# A nanobody against FlhC

The target was the flagellar transcriptional regulator FlhC from Photobacterium.

Target sequence: MNRKVLIYGKRTRHIKRICQIYEMADLGATKKLLTMLFRIDCAMEASLQLKKAKFRSGASWVSAGRNRRLHANIIYYYYCNCSPENIDFHRAVNLDELIAVARLYKINFNNELADINRIHSMFVALFNGEIITARCDKCGLNHIYNDAYTYNYKTCPFCMGGSKANYKEKKFLPFD

Starting nanobody, numbered sequentially along the chain: EVQLVESGGGLVQAGGSLRLSCVASGIDIEFNPMAWYRQPPGNERDWVATILGRFTSYADSVKGRFTVSRDNAKNTLYLQMNSLEPEDTATYYCWDGGNNIWGQGTLVTVSS

The predicted pose of the binder on its target:
Amino acid sequence: MNRKVLIYGKRTRHIKRICQIYEMADLGATKKLLTMLFRIDCAMEASLQLKKAKFRSGASWVSAGRNRRLHANIIYYYYCNCSPENIDFHRAVNLDELIAVARLYKINFNNELADINRIHSMFVALFNGEIITARCDKCGLNHIYNDAYTYNYKTCPFCMGGSKANYKEKKFLPFD
Amino acid sequence: EVQLVESGGGLVQAGGSLRLSCVASGIDIEFNPMAWYRQPPGNERDWVATILGRFTSYADSVKGRFTVSRDNAKNTLYLQMNSLEPEDTATYYCWDGGNNIWGQGTLVTVSS
């Protein structure tokens, strides 16, 4: 292999990795997440000015109430649309896809119920089979839930209870 | 700030057609689950149709007669209602599922 080509390739991958780290930090990635995914030296850690976690860790949030279920499913839809091929739940988390989904969610919902840390946890749980898909027998749309935490809801997050839609007079359920 | 404004309701004879519009501001409807609901007089609000990206779904009572669609450039959600029946008489509401925001509704009256 030509030494110039090898050195250039290594530098290009390094620059891409640095861009990913800064993009993820801008999206709210914690030190814990970044150190799990990257090797970060002390100088880079200081320059990133990393924020404290906004949300509890893990993927239980996906089924923790109607609003969170709905937003988890919106994020799942974003993932389904940004993947270059059909969904493949047997691969590692693609960081460019994670960044794109997290950016889109931040733009549309200002990280109201999730940030890149929660979205990453959701993707890990989705790809390891902890989160499963189901089809609503009323509207036919697919939705996700964490099977360990599904006992609280019997309605599709997209139908919003389907047949009983007096939402103007009801407060949306307080999940937080 | 999210606002949804429905229009296109009115009086129509049974068997007729009507198209409802919902103009959205403060959100991009392409990236939100959007739905139509209806509230018949004296009854509770019922789900009619949902659009989520390229996917659409309909209540059994309207399948084959109603079509939900959107125009992303105009940020507008539509409900095309064909073969209308008196039982379709209701106030129709546009719903932004992402923010749980409702429009003010547009009244559709189907006469015999």

All structures and binding effects here were computed rather than measured, and they may be mistaken.

## The margins of CDR3 and CDR2

The first variant, p.Asn100Asp in the nanobody's CDR3, left predicted binding about where it was. Asn100 had no lasting contact with the target, whereas the negatively charged aspartate formed a salt bridge with target Arg66. Elsewhere, binder Ser57 lost its contact with target Leu141. The new charge pair brought no net benefit, and the starting design remained the running best.

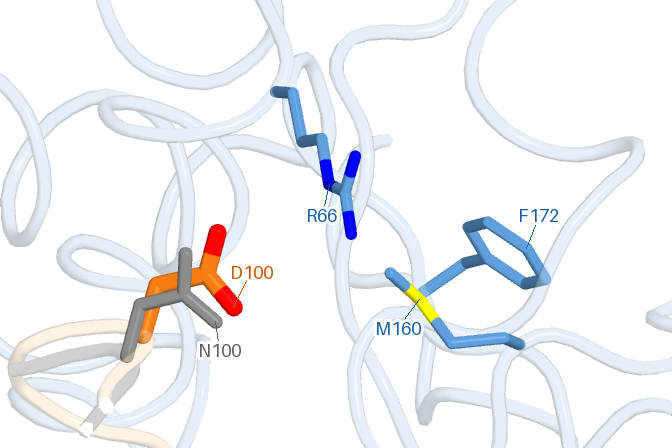
The p.Asn100Asp change near target Arg66, Met160 and Phe172, with the old side chain in gray, the new one in orange and target residues in blue. Dashes in these pictures mark polar contacts in a single prediction; the discussion ignores those that don't recur across predictions.

In CDR2, p.Tyr58Arg was predicted to boost binding. The tyrosine had only grazed target Lys138, and the arginine found no consistent partner, so the contacts did not explain the gain. This variant became the running best.

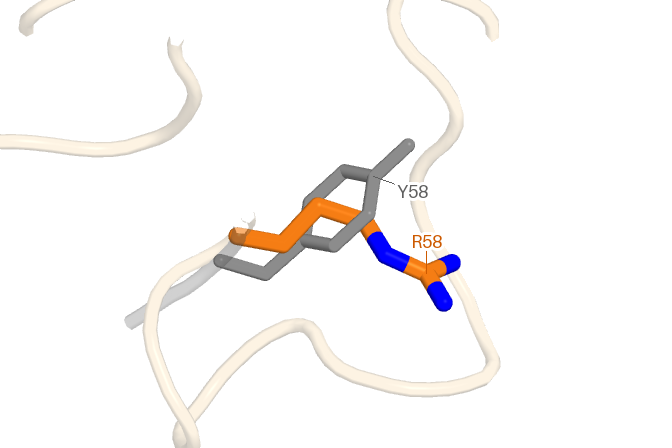
The p.Tyr58Arg change, with no target residue close enough to be drawn.

## CDR2 against Leu141 and Tyr77

With p.Thr50Arg, the nanobody was far less likely to bind, by the model. Thr50 had rested against Leu141, on a strand of the target, and the variant could not be placed reliably at all. A long, charged side chain was probably hard to accommodate where a compact one had met a hydrophobic neighbor. Thr50 stayed.

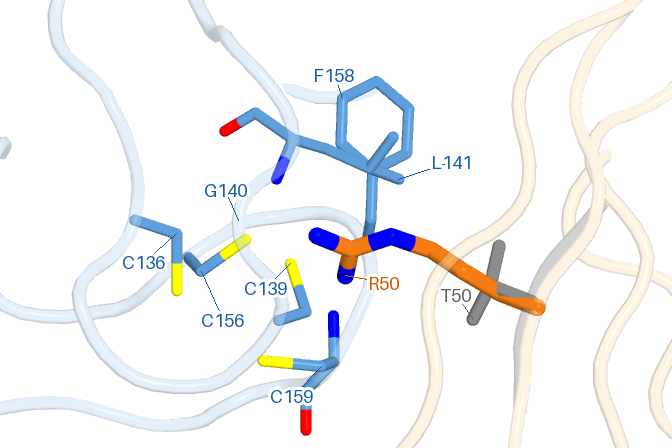
The p.Thr50Arg variant laid onto the earlier design's pose, near target Cys139, Leu141, Phe158 and Cys159.

The change p.Phe55Val was predicted to diminish binding and was not kept. Binder Phe55 had lain against Tyr77 on a target helix, one aromatic residue meeting another. With valine, the model settled on no dependable arrangement. Valine is hydrophobic too, but it may have been too short to replace the ring.

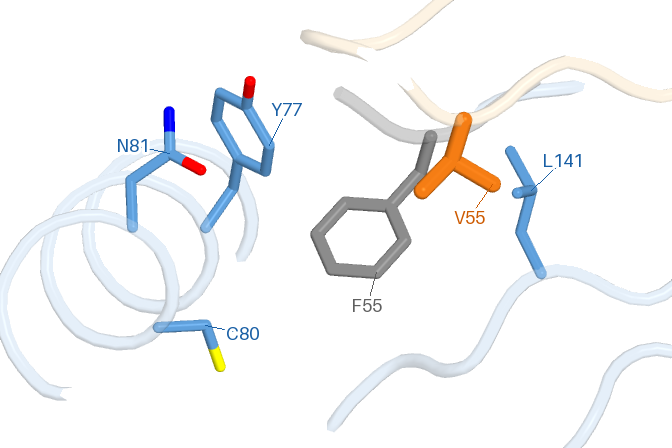
The p.Phe55Val change beside target Tyr77, Cys80, Asn81 and Leu141.

At the same position, p.Phe55Leu sharply diminished predicted binding. Again the complex was too uncertain to show what replaced the contact with target Tyr77. Leucine reaches farther than valine yet fared worse, so length alone was an unlikely explanation. Both lack a flat aromatic face, which suggested that the ring itself mattered. Phe55 was retained.

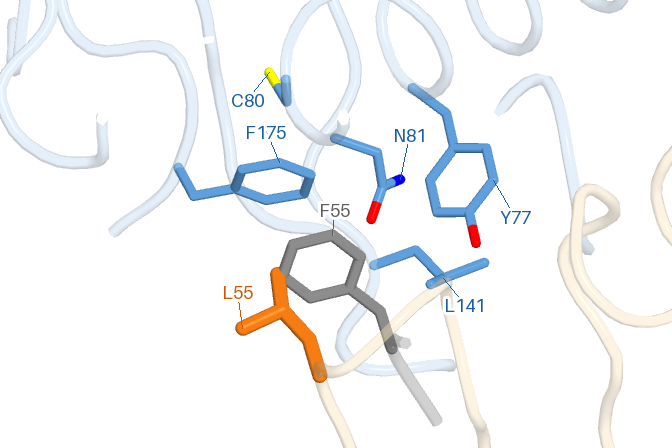
The p.Phe55Leu change beside target Tyr77, Asn81, Leu141 and Phe175.

## The hydrophobic patch around Ile74

The paired changes p.Pro33Val + p.Leu52Met made the nanobody more likely to bind, by the model. In CDR1, Val33 kept the proline's contacts with target Ile74 and Phe158. In CDR2, Leu52 had touched target Tyr77 and Phe158, while Met52 lay against Ile74 and Tyr77. Binder Asn32 also gained a contact with target Phe109.

Flexible, unbranched methionine may have fitted the hydrophobic surface better, or removing proline may have let CDR1 adjust. Neither change was tested alone, so the credit belonged to the pair. Both joined Arg58 in the running best.

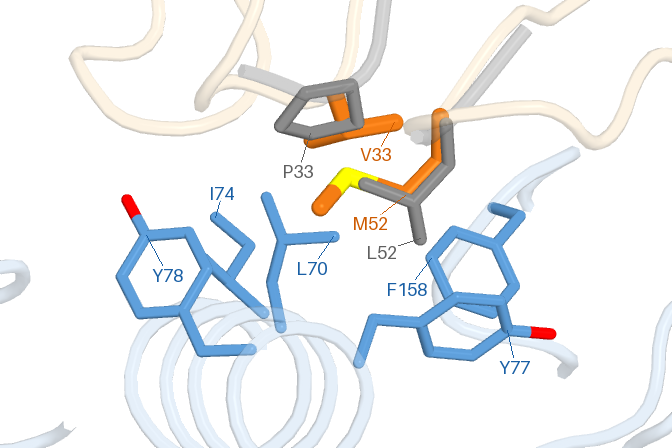
The p.Pro33Val + p.Leu52Met changes among target Leu70, Ile74, Tyr77, Tyr78 and Phe158.

Next door in CDR1, p.Asn32Ser made no appreciable difference to predicted binding. The smaller serine only brushed target Phe109, where asparagine had made fuller contact. That contact therefore seemed to contribute little by itself. The running best kept Asn32.

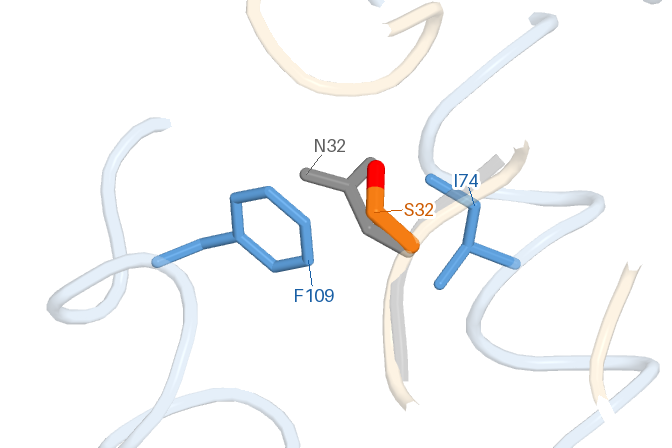
The p.Asn32Ser change near target Ile74 and Phe109.

## Around the three CDR loops

Combining p.Thr56Ile + p.Asn100Tyr was predicted to diminish binding. In CDR2, Thr56 had lightly touched target Leu141, and isoleucine held no regular contact. In CDR3, Tyr100 reached much more of the target than asparagine had, lying against Arg66, Asn67 and Leu70 and hydrogen-bonding to both the backbone and side chain of Asn67. A richer set of contacts thus accompanied a poorer prediction. The loss could not be assigned to either change, and both were dropped.

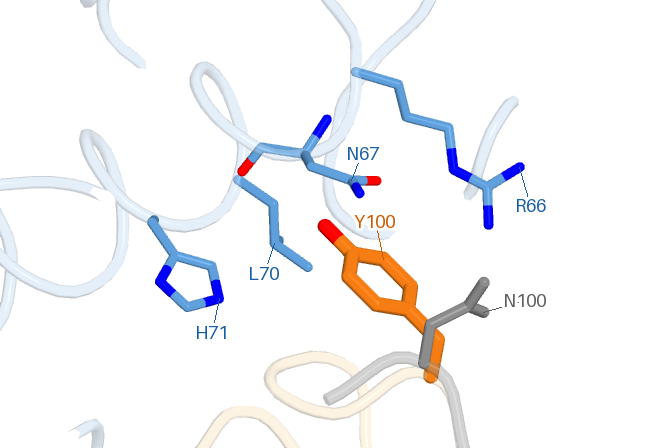
The p.Asn100Tyr change beside target Arg66, Asn67, Leu70 and His71.

Back in CDR2, p.Thr50Tyr left the nanobody much less likely to bind, by the model. Tyrosine kept threonine's contact with target Leu141, added Cys139 and Phe158, and hydrogen-bonded to the Phe158 backbone. Those additions did not account for the drop. Together with the arginine result, however, it suggested that this position had little room for bulk, whether charged or aromatic. Thr50 stayed again.

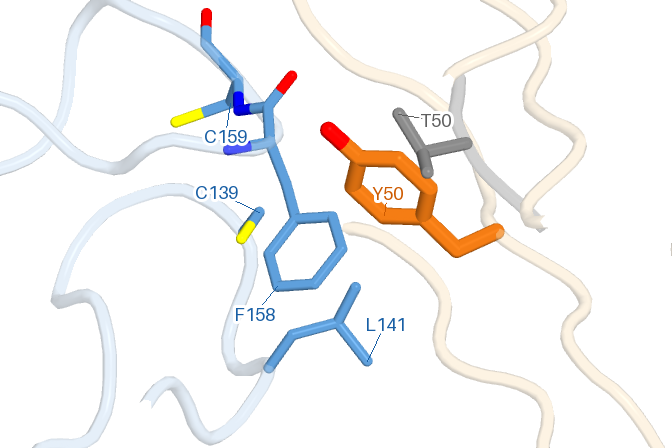
The p.Thr50Tyr change among target Cys139, Leu141, Phe158 and Cys159.

For p.Phe31Ile + p.Asn32Phe in CDR1, predicted binding fell steeply. Phe31 had nestled against target Tyr78, Leu104 and Asn108, with its backbone hydrogen-bonded to Tyr78, while Asn32 had touched Phe109. The variant had no trustworthy placement. Losing the ring at position 31 or crowding position 32 could each have been responsible, and the pair was discarded.

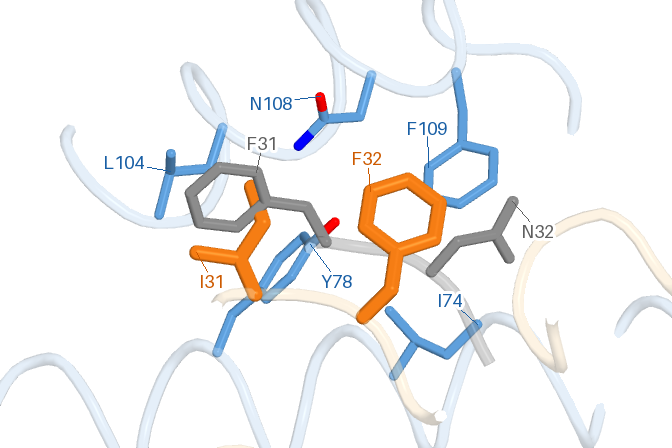
The p.Phe31Ile + p.Asn32Phe changes near target Ile74, Tyr78, Leu104, Asn108 and Phe109.

## The Cys139 loop and the CDR3 side

The variant p.Ser57Gln + p.Trp95Arg was predicted to diminish binding greatly. In CDR2, Ser57 had hydrogen-bonded to the backbone of target Cys139 and sat against Cys139 and Leu141. In CDR3, Trp95 had touched target Leu70. With one side chain lengthened and a large aromatic replaced by a charge, the model could not position the nanobody with confidence. This variant alone could not separate the two effects, and neither change was kept.

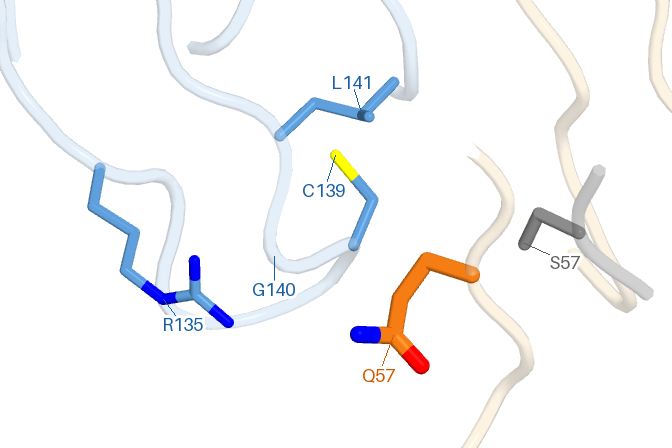
The p.Ser57Gln change near target Arg135, Cys139, Gly140 and Leu141.

By the model, p.Ser57Arg made binding less likely. Arginine still touched target Leu141, and it reached out to form a hydrogen bond with the Phe175 backbone and a salt bridge with Asp176, at the end of the target chain. Serine's interactions with Cys139 disappeared. The long side chain may have fitted poorly beside that loop despite finding distant partners, and it was not adopted.

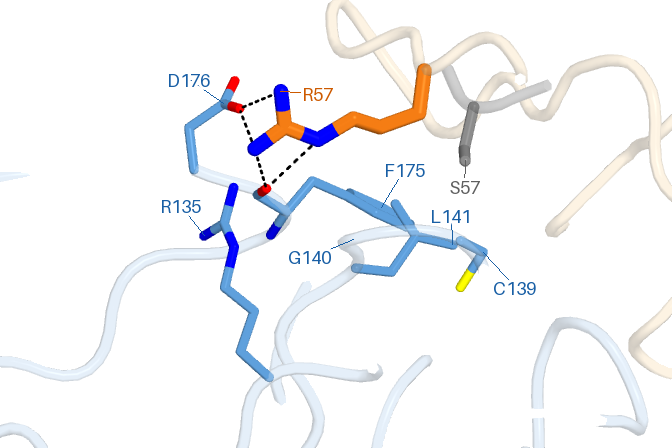
The p.Ser57Arg change with target Cys139, Leu141, Phe175 and Asp176.

A hydrophobic replacement, p.Ser57Ile, brought a large drop in predicted binding. No reliable complex emerged to compare with serine's contacts at target Cys139 and Leu141. Isoleucine branches right next to the backbone, which would be awkward if the two chains approached closely here. The running best was unchanged.

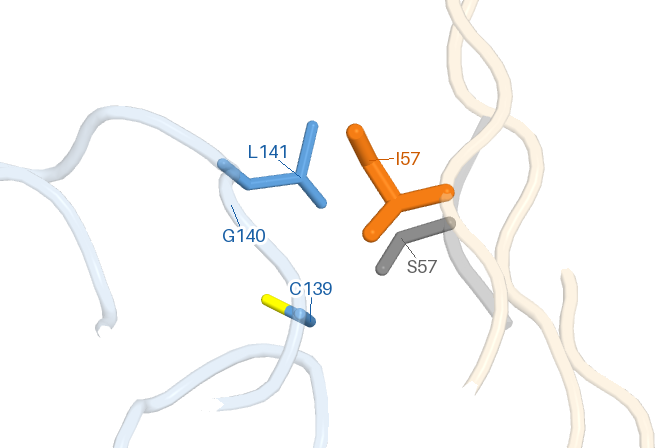
The p.Ser57Ile change beside target Cys139, Gly140 and Leu141.

In CDR3, p.Gly98Gln made the nanobody far less likely to bind, by the model. The backbone of Gly98 had hydrogen-bonded to His71 on a target helix, and with glutamine the binding arrangement became uncertain. Glycine permits close approaches and backbone bends that other residues resist, and either might have been needed here. Gly98 was retained.

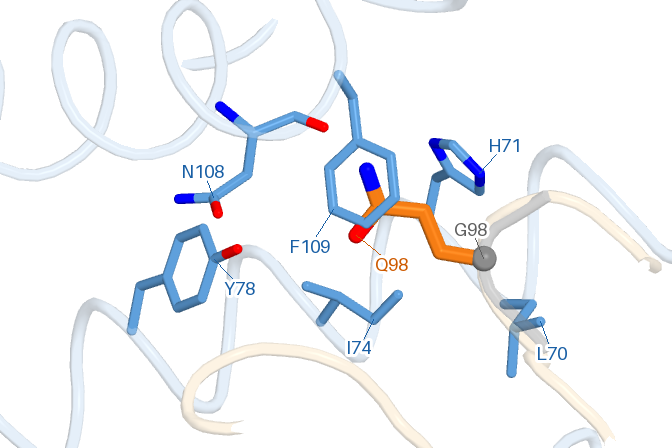
The p.Gly98Gln variant laid onto the earlier design's pose, near target Leu70, His71, Ile74 and Phe109.

Tested by itself, p.Ser57Gln was predicted to diminish binding. Glutamine preserved the hydrogen bond to the target's Cys139 backbone and the contacts with Cys139 and Leu141, and it added Gly140. However, binder Phe55 lost a contact with target Phe175, perhaps because the extra bulk nudged CDR2. The loss was milder than in the earlier pair, suggesting that p.Trp95Arg had done additional harm there. Ser57 remained in the running best.

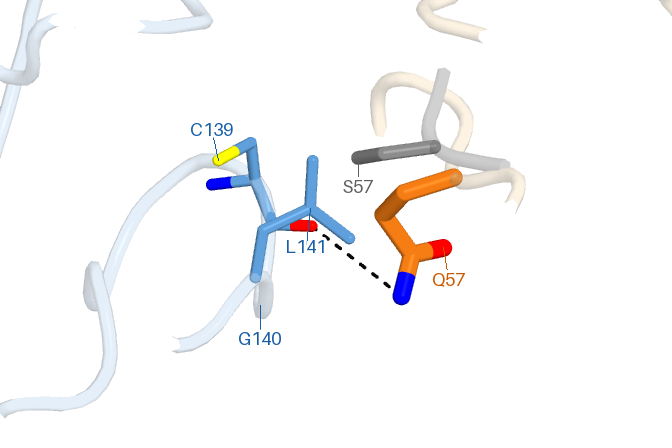
The p.Ser57Gln change beside target Cys139, Gly140 and Leu141.

With p.Asn99Val in CDR3, the model predicted much weaker binding and could not place the nanobody dependably. Asn99 had only skimmed target Phe109 and Glu112, so its contacts explained little. Asparagine readily adopts turn geometries that branched valine disfavors, and the change may have disturbed the loop beside Gly98. It was not carried forward.

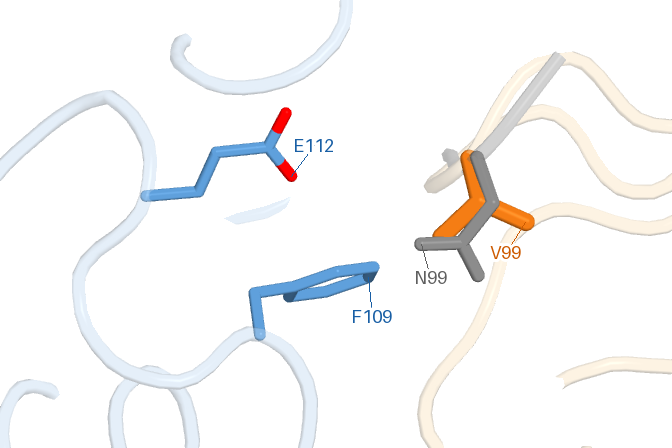
The p.Asn99Val change near target Phe109 and Glu112.

The change p.Ser57Gly was predicted to boost binding greatly. Serine's hydrogen bond to the target's Cys139 backbone vanished, leaving only faint contact with Cys139 and Leu141. The nanobody shifted on the target, and binder Phe55 lost its contact with target Phe175, as it had with glutamine, so that contact was a poor guide to the outcome.

Every larger residue tried at position 57 had lowered predicted binding, while removing the side chain raised it. The likeliest reading was that even serine had obstructed a better overall fit. Gly57 entered the running best.

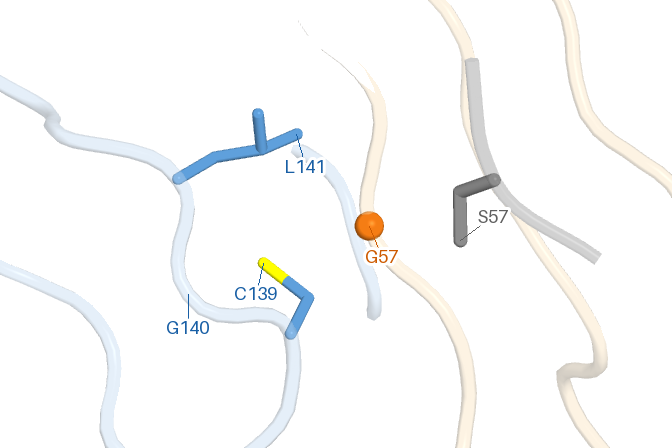
The p.Ser57Gly change beside target Cys139, Gly140 and Leu141.

On that background, p.Arg58Phe left the nanobody about equally likely to bind, by the model. Both side chains made only glancing contact with target Lys138 and Cys139. The positive charge therefore seemed dispensable in this setting, and the earlier gain from replacing tyrosine remained unexplained. Arg58 stayed.

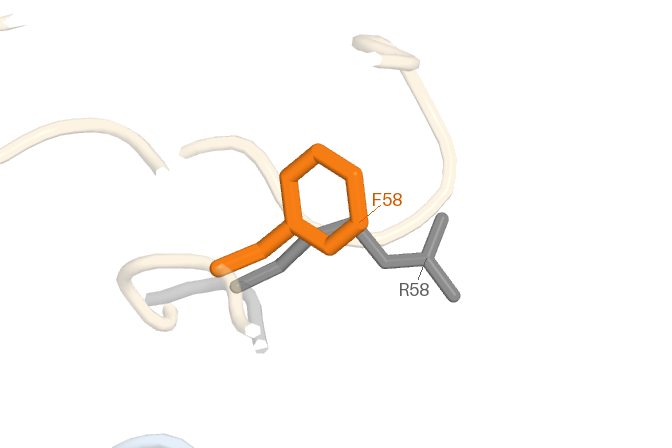
The p.Arg58Phe change, with no target residue close enough to be drawn.

## The interface as a whole

The overall best design carried p.Pro33Val + p.Leu52Met + p.Ser57Gly + p.Tyr58Arg. It was far more likely to bind than the starting nanobody, by the model, and its interface was predicted with confidence.

Final nanobody: EVQLVESGGGLVQAGGSLRLSCVASGIDIEFNVMAWYRQPPGNERDWVATIMGRFTGRADSVKGRFTVSRDNAKNTLYLQMNSLEPEDTATYYCWDGGNNIWGQGTLVTVSS

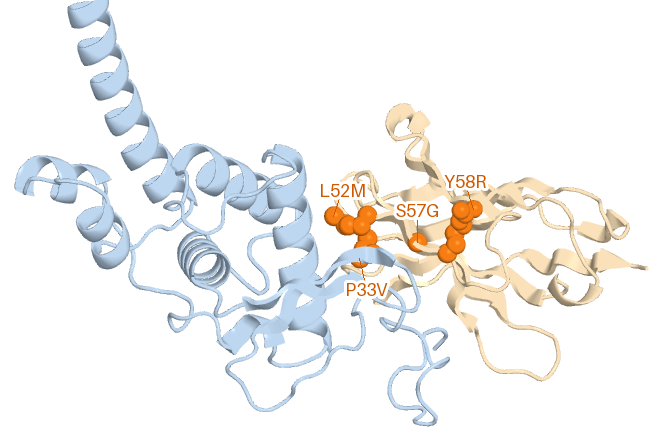
The whole final complex, with the target in pale blue, the binder in pale orange and the side chains that differ from the start as orange spheres.

The predictions favored hydrophobic side chains against the target's helices. Binder Phe31 met Tyr78, Leu104 and Asn108, while Phe55 met Tyr77, where neither aliphatic substitute could replace the ring. Val33 and Met52, favored as a pair, shared target Ile74, with Val33 also reaching Phe158 and Met52 reaching Tyr77 and Tyr78.

Other contacts completed the modelled interface, though their side-chain preferences were not tested individually. Binder Arg54 hydrogen-bonded to target Asn81 and formed a salt bridge with Glu85. Binder Trp47 lay against target Cys139 and Cys159, Trp95 against Gly161 and Gly162, and Trp102 against Gly162.

Where space appeared tight, the predictions favored small residues on the binder: glycine at 57 beside the target's Cys139 loop, threonine at 50 against Leu141 and the Phe158 backbone, and glycine at 98 with its backbone bonded to His71. Asparagine was preferred to valine at 99, while positions 32, 58 and 100 each tolerated an alternative. The predictions argued against adding bulk at 50, 57 or 98, removing the ring at 55, or choosing a side chain simply because it made more contacts.